Student: The target is shikimate kinase from an Actinomycetota bacterium.

Target sequence: MNSAPPPVHHVVLIGLMGTGKSTVGRVLAKELDRDFVDTDAAIERDAQKDIARIFAEEGESHFRLQEIAKLTELLSEERPLVISTGGGILESEKCRALLEEKKNNGILVVWLQASINVMLERTARSQQRPLLAQAKGKGAREDVLKSLVSRRNPWYSAAANMEISTDTMSIQRIVRTVISTMSHSEQ

Starting minibinder: SDEYERKVERAYKKFVKLWRERLRRERRAAGDEENADLFSEEDRAEALQSFLRMMGGYGDTIDFDKFLQ

Predicted starting complex, target first:
Amino acid sequence: MNSAPPPVHHVVLIGLMGTGKSTVGRVLAKELDRDFVDTDAAIERDAQKDIARIFAEEGESHFRLQEIAKLTELLSEERPLVISTGGGILESEKCRALLEEKKNNGILVVWLQASINVMLERTARSQQRPLLAQAKGKGAREDVLKSLVSRRNPWYSAAANMEISTDTMSIQRIVRTVISTMSHSEQ
Amino acid sequence: SDEYERKVERAYKKFVKLWRERLRRERRAAGDEENADLFSEEDRAEALQSFLRMMGGYGDTIDFDKFLQ
Repeated sequence: MNSAPPPVHHVVLIGLMGTGKSTVGRVLAKELDRDFVDTDAAIERDAQKDIARIFAEEGESHFRLQEIAKLTELLSEERPLVISTGGGILESEKCRALLEEKKNNGILVVWLQASINVMLERTARSQQRPLLAQAKGKGAREDVLKSLVSRRNPWYSAAANMEISTDTMSIQRIVRTVISTMSHSEQ
Repeated sequence: SDEYERKVERAYKKFVKLWRERLRRERRAAGDEENADLFSEEDRAEALQSFLRMMGGYGDTIDFDKFLQ
């Protein structure tokens, strides 16, 4: 059996809401026998505050600093991790730079993506709907998602080593695809 | 559902309340006592946009029952 080069040390899942990052991440971590960390949950745990309270009470820029610090901390961990990130993590230029630097140095950045229609279906409880519905209804939610896609997809594309469309793939197929890529990258 | 929508609406109202409290603190710390309690149309628009950005990036994580507690 050939000795592989150092393996992918951390797997980082990026992408918008409704793409299954945490669910895929937990299954992937179990298959790899690695710890799973959700950056949002870790930030809330460290702050002893909900993200909504952090945004409202401390401001969005303060939350972004906590996000930068958490990503930096996790990527420095000696034990290999599977890391799920918040949909807005790449709003921070420092997070973009960190992932672009590390993605060829022991870290596999996986972009989980879905079409607008699939995102609408998977987020049936659209969080913006009560604020926009009286003006535009379904169209307003779609416009919000289109705006997020247009703004954020270039950043996901630049940061990622690989992209996986989740529209029709099972979680098991997604996980196997990531593991297969990790095996080839090591060789 | 109507229940989810009402919950999000209540969450937005609480978010705005907390946002106003932060603005008040920051304005007083900056010596702007005259405007500490002001909540202008521009302030309200910024609070709404911040709430929407939060929901767009982190809505799957937010436990509205816990936040509303």

All structures and binding effects here are computed, not measured, and may be mistaken.

What is the expected affinity change for the binder's Y4R, R53A variant?

Tutor: A predicted decrease. Binder Y4 rests against target R125, while the new arginine finds no steady partner. Binder R53 forms a salt bridge with target E60, which alanine cannot do. Either loss could be responsible. Only improvements carry forward, so the starting sequence remains the baseline.

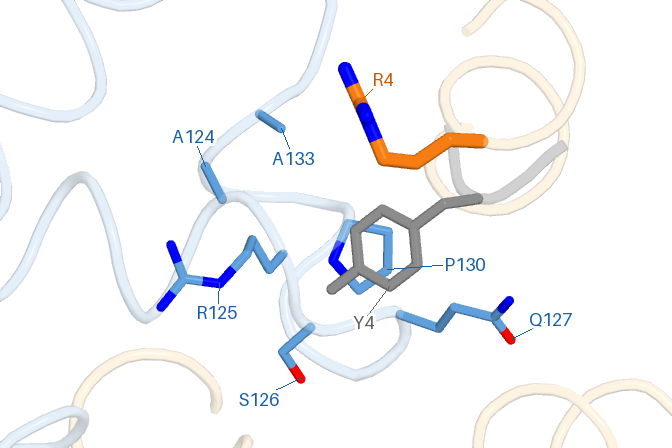
Y4R near target R125 and P130, with the old side chain gray, the new one orange and target residues blue. Only one of the repeated predictions is pictured each time, with dashes for its possible hydrogen bonds; the text goes by what most predictions agree on, which may be fewer bonds.

Student: In which direction do R22Q and K66R push binding?

Tutor: Downward, in the prediction. R22, in the binder's first helix, hydrogen-bonds to the backbone of target A56 and lies along E57, E58 and G59. The shorter glutamine keeps only E57. Binder position 66 grazes target D50 either way, so R22Q is the likelier cause.

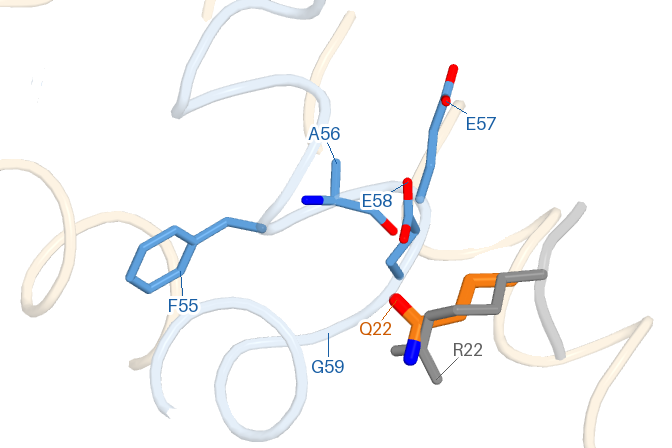
R22Q beside target A56, E57, E58 and G59.

Student: Before I order I62G with Q69M, does the pair hurt binding?

Tutor: Yes, predicted binding suffers. These binder loop residues lose only faint contacts, with target A52 and R53 respectively. However, the binder shifts, and its Y58 leaves target D40, F55 and F63. Glycine may loosen a loop that helps position it.

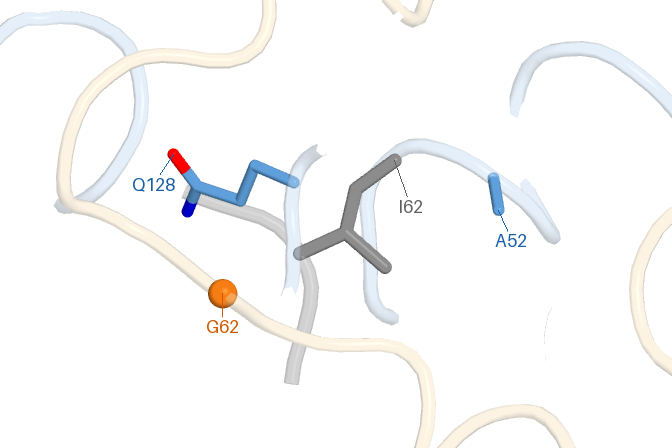
I62G near target A52 and Q128.

Student: What affinity change is expected from F51R with I62K?

Tutor: A large predicted decrease. F51, in the binder's second helix, sits against target L131, which arginine hardly contacts, and binder K62 has no stable partner. The binder moves, again pulling its Y58 off target D40, F55 and F63. Charged side chains may be poor substitutes at these hydrophobic positions.

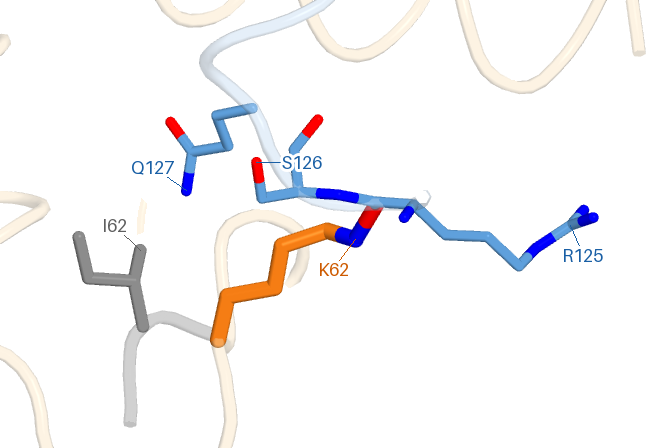
I62K near target R125, S126 and Q127, with the old binder laid onto the new pose.

Student: Which way do L18I and I62M push binding?

Tutor: Sharply downward, as modelled. Binder I18 keeps leucine's contacts with target A56 and E57, and binder M62 settles against target A52. Binder T61 loses its hydrogen bond to target D40, but the contacts don't readily explain so large a drop.

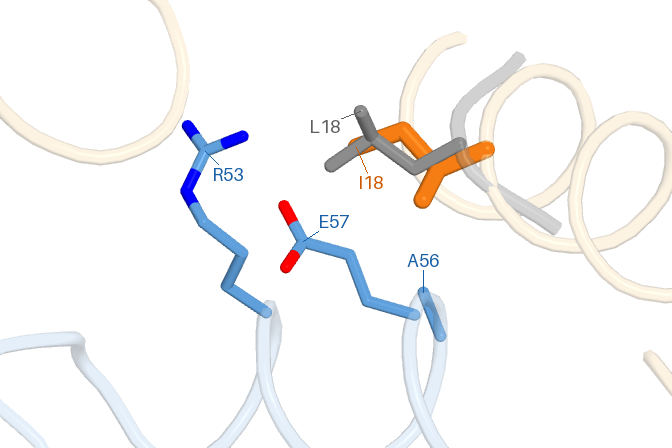
L18I beside target R53, A56 and E57.

Student: Before E5R and Y58F go on the order sheet, do they hurt binding?

Tutor: Yes, predicted binding suffers badly. Binder Y58 sits among target D40, I51, F55 and F63 and hydrogen-bonds to R64 and E67. Phenylalanine keeps those four neighbours but lacks the hydroxyl and loses both bonds. Binder position 5 also leaves target P130, and binder T61 loses its bond to target D40. The hydroxyl probably matters, though this pair doesn't isolate it.

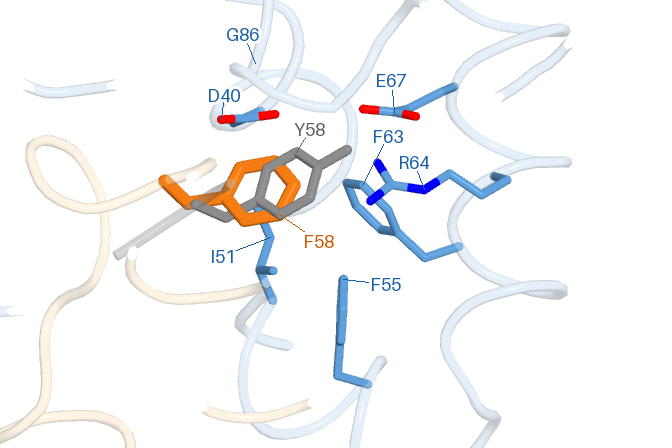
Y58F among target D40, F55, F63, R64 and E67.

Student: What is the expected affinity change for Y4Q with G56W?

Tutor: A predicted increase. Binder Q4 gives up the contact with target R125. In the second helix, binder G56 only skims the target, whereas tryptophan nestles among target M119, L120, T123, R141, V144, L145 and L148, with hydrogen bonds to the backbones of M17 and R141. Filling this largely hydrophobic pocket plausibly drives the gain. Both changes enter the baseline.

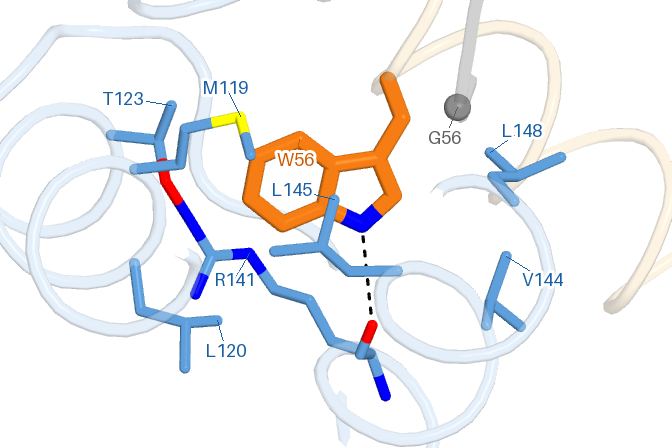
G56W among target L120, T123, R141, L145 and L148.

Student: In which direction do L52A and T61K move binding?

Tutor: Upward, by prediction. Binder T61 hydrogen-bonds to target D40, while the longer, positive lysine forms salt bridges with both D38 and D40. Alanine at binder position 52 sheds leucine's contacts with target A140, R141 and V144, and binder E5 gains a salt bridge to target R129. The new charge pairs may outweigh the lost packing. Both changes join the baseline.

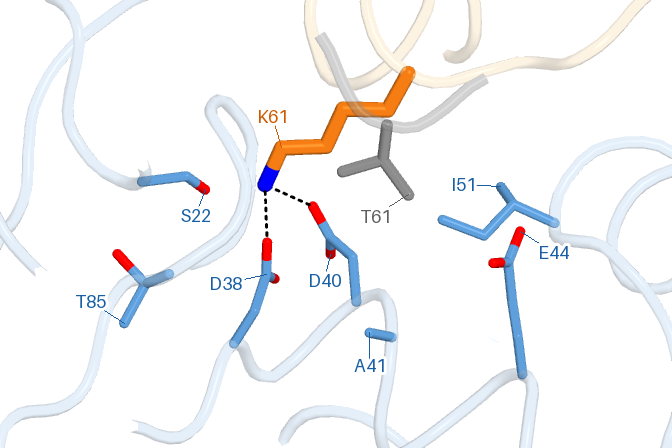
T61K beside target D38, D40 and I51.

Student: Before I order D60E with F67Y, does binding suffer?

Tutor: Yes, the predicted loss is large. Binder E60 now leans on target M17. In the third helix, binder Y67 still lies against target A52 and R53 but loses a backbone hydrogen bond to the latter. Binder M55 and G59 also lose backbone bonds to target Q128 and Q127, suggesting that small additions here disturb the wider fit.

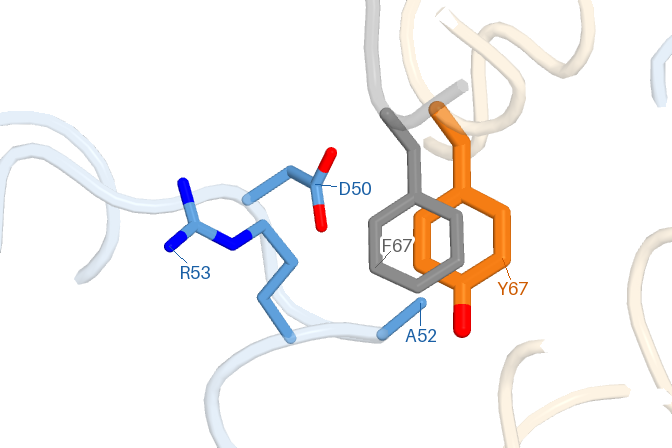
F67Y beside target D50, A52 and R53.

Student: What should I expect for affinity with W56Q and F64N?

Tutor: A large computed decrease. In the baseline, binder W56 contacts target M17, T123, L131, L132, L145 and L148. The smaller, polar glutamine manages only V144 and L148. Binder N64 also loses most of phenylalanine's contact with target Q127. This fits a pocket that prefers a big hydrophobic ring, though both changes may contribute.

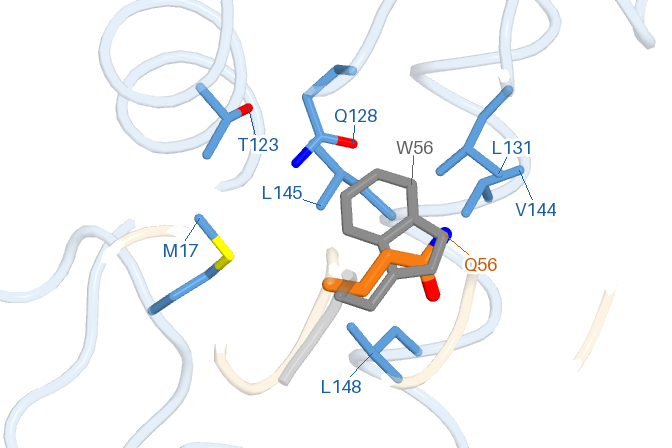
W56Q among target M17, L131, V144 and L148.

Student: Where do E5Q and K14R push binding?

Tutor: Downward, the prediction says. Neutral glutamine cannot keep binder E5's salt bridge with target R129, and arginine at binder position 14 leaves a positive charge near target R53, just as lysine does. The design seems to lose an attraction without relieving a repulsion.

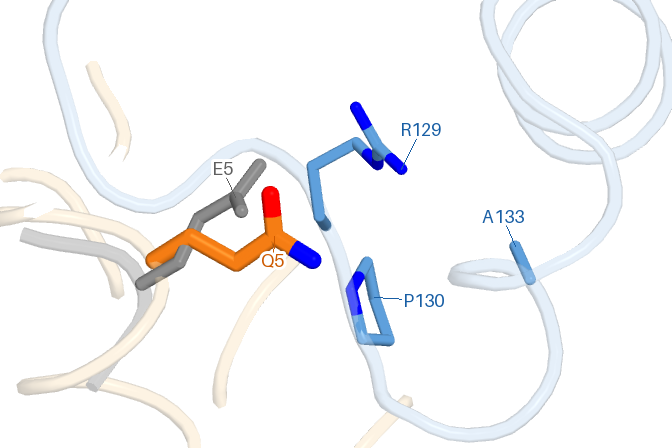
E5Q near target R129 and P130.

Student: Before I list E5S with M54F for ordering, does the pair hurt binding?

Tutor: Yes, modelled binding falls steeply. Serine also forfeits the bridge to target R129. Binder F54 keeps methionine's contacts with target A52 and F55 and adds I51, but binder W56 rearranges in its pocket and binder S50 loses its hydrogen bond to target E60. The rigid ring may nudge the second helix out of place.

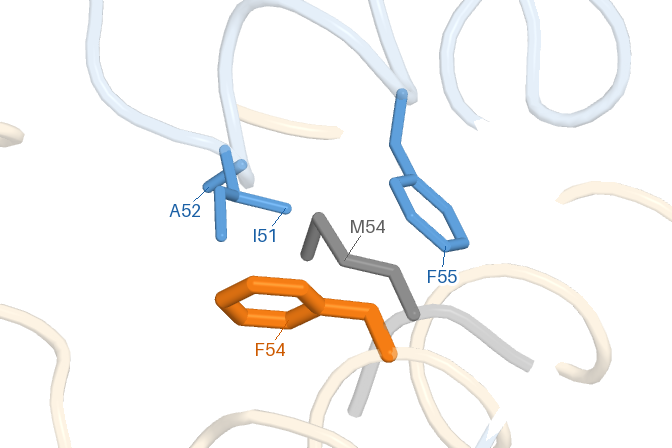
M54F beside target I51, A52 and F55.

Student: What is the expected affinity change for L18Y with R22H?

Tutor: A large predicted decrease. Binder Y18 adds contact with target R53. Binder H22 bonds to the backbone of target E57 instead of A56 and no longer reaches G59. Being shorter and mostly neutral, histidine probably suits this acidic stretch less well than arginine, though tyrosine's bulk could also cost something.

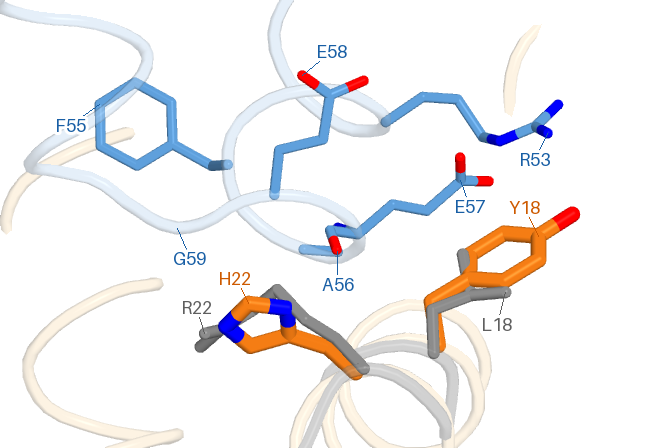
R22H and L18Y along target R53, A56, E57 and E58.

Student: In which direction do R22A and R44Q push binding?

Tutor: Downward, as computed. Alanine still touches target E57 but loses the bond to A56 and the contacts with E58 and G59. Binder R25 also loses its bond to target E57. Binder position 44 has no lasting target contact either way, which points again to R22.

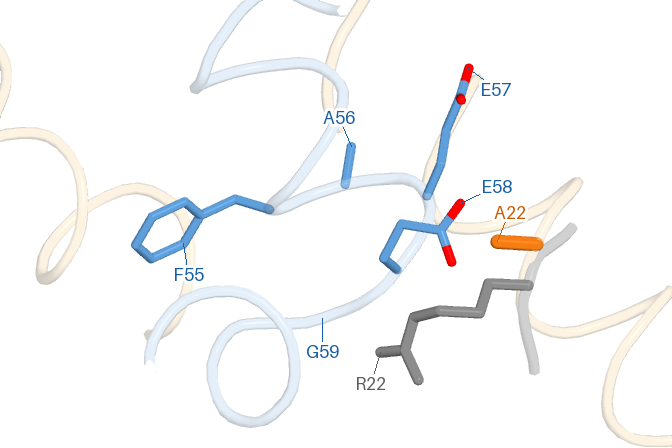
R22A beside target A56, E57, E58 and G59.

Student: Before I order V8T with R53I, would they hurt binding?

Tutor: Yes, severely, according to the prediction. Binder position 8 trades contact with target P130 for L131 and a hydrogen bond to Q128. Isoleucine removes binder R53's salt bridge to target E60, and binder S50 loses its bond there too. Both designs that replace this arginine fare worse, suggesting the charge pair matters, though neither changes it alone.

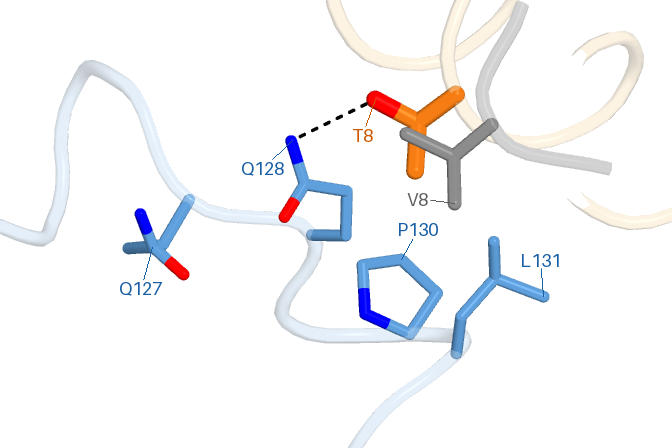
V8T near target Q128, P130 and L131.

Student: What affinity change is expected for S1D with G57D?

Tutor: None to speak of is predicted. Binder D1 loses serine's backbone bond to target R129. Binder D57 exchanges glycine's backbone bond to target G87 for contacts with G87 and G88 and a salt bridge to R152. Gains and losses may cancel, and the baseline stays as it is.

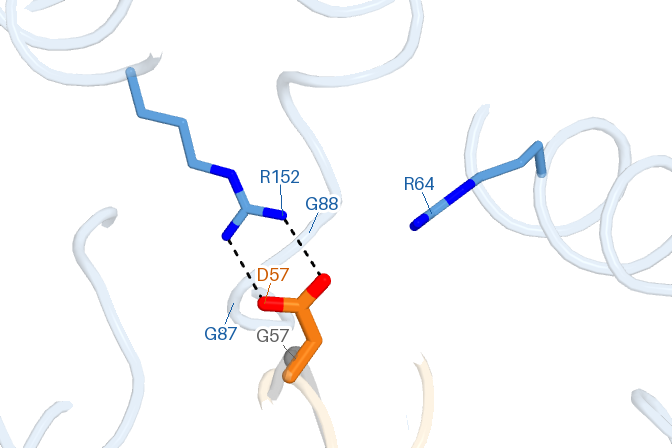
G57D near target G87, G88 and R152.

Student: Which way do E5D and Y58I move binding?

Tutor: Far downward, in the prediction. The shorter binder D5 touches target P130 but loses the bridge to R129, despite keeping the charge. Binder I58 retains target D40 and I51 but loses the aromatic neighbours F55 and F63 and the bonds to R64 and E67. That site appears to favor both a ring and a polar tip.

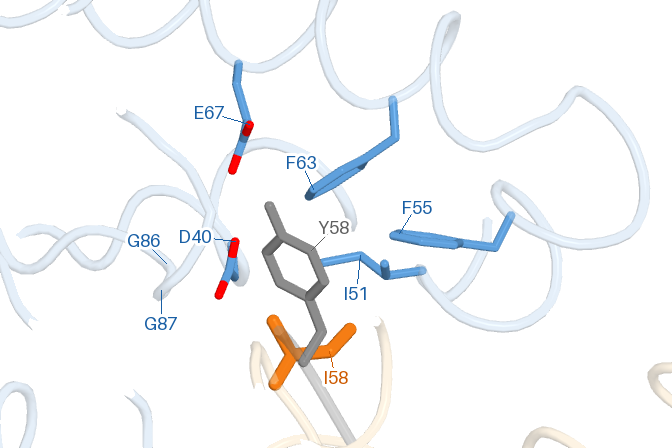
Y58I among target D40, I51, F55, F63 and E67.

Student: Before I put E5H and D60S on the order sheet, do they hurt binding?

Tutor: Yes, predicted binding weakens. Binder H5 hydrogen-bonds to target R129 and Q134 in place of the salt bridge, while binder position 60 only brushes the target before and after. Binder M55 and W56 also lose contact with target L131. The new hydrogen bonds apparently don't make up the difference.

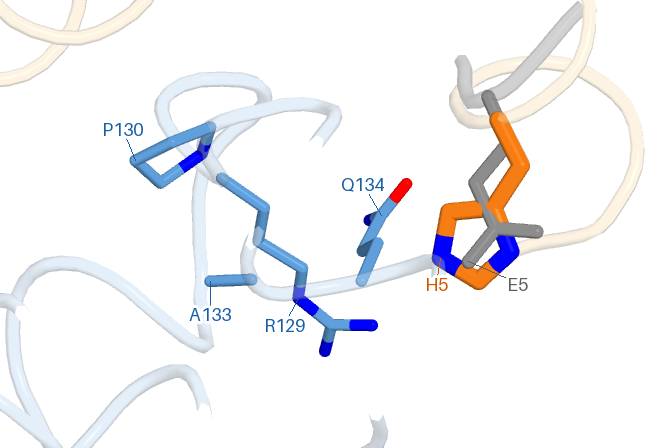
E5H near target R129, P130 and Q134.

Student: Which design comes out best overall?

Tutor: The one carrying Y4Q, L52A, G56W and T61K. It is predicted to bind far better than the start, and its interface is modelled with confidence.

Final sequence: SDEQERKVERAYKKFVKLWRERLRRERRAAGDEENADLFSEEDRAEALQSFARMMWGYGDKIDFDKFLQ

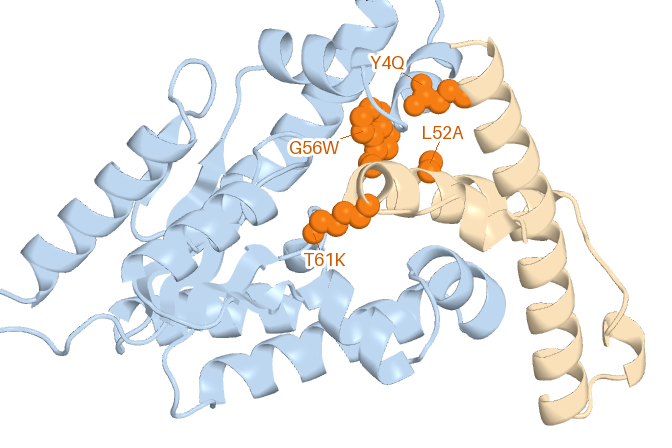
The whole final complex, with the target pale blue, the binder pale orange and side chains that differ from the start as orange spheres.

Student: So what does this target want from a binder?

Tutor: The predictions favor two aromatic anchors on the binder's second helix: tryptophan at 56, in the hydrophobic pocket around target L145 and L148, and tyrosine at 58, against target F55 and F63 with hydrogen bonds to R64 and E67. Around them, they favor long, complementary charged side chains: binder K61 for target D38 and D40, binder R53 for target E60, binder R22 along target A56 to G59, and binder E5 for target R129.

They disfavor shrinking the anchors, removing those charges, or replacing hydrophobic binder F51 and I62 with charged residues. Even conservative swaps involving binder L18, D60 and F67 accompany large predicted losses. Since every design changes two residues at once, each position's preference remains an inference.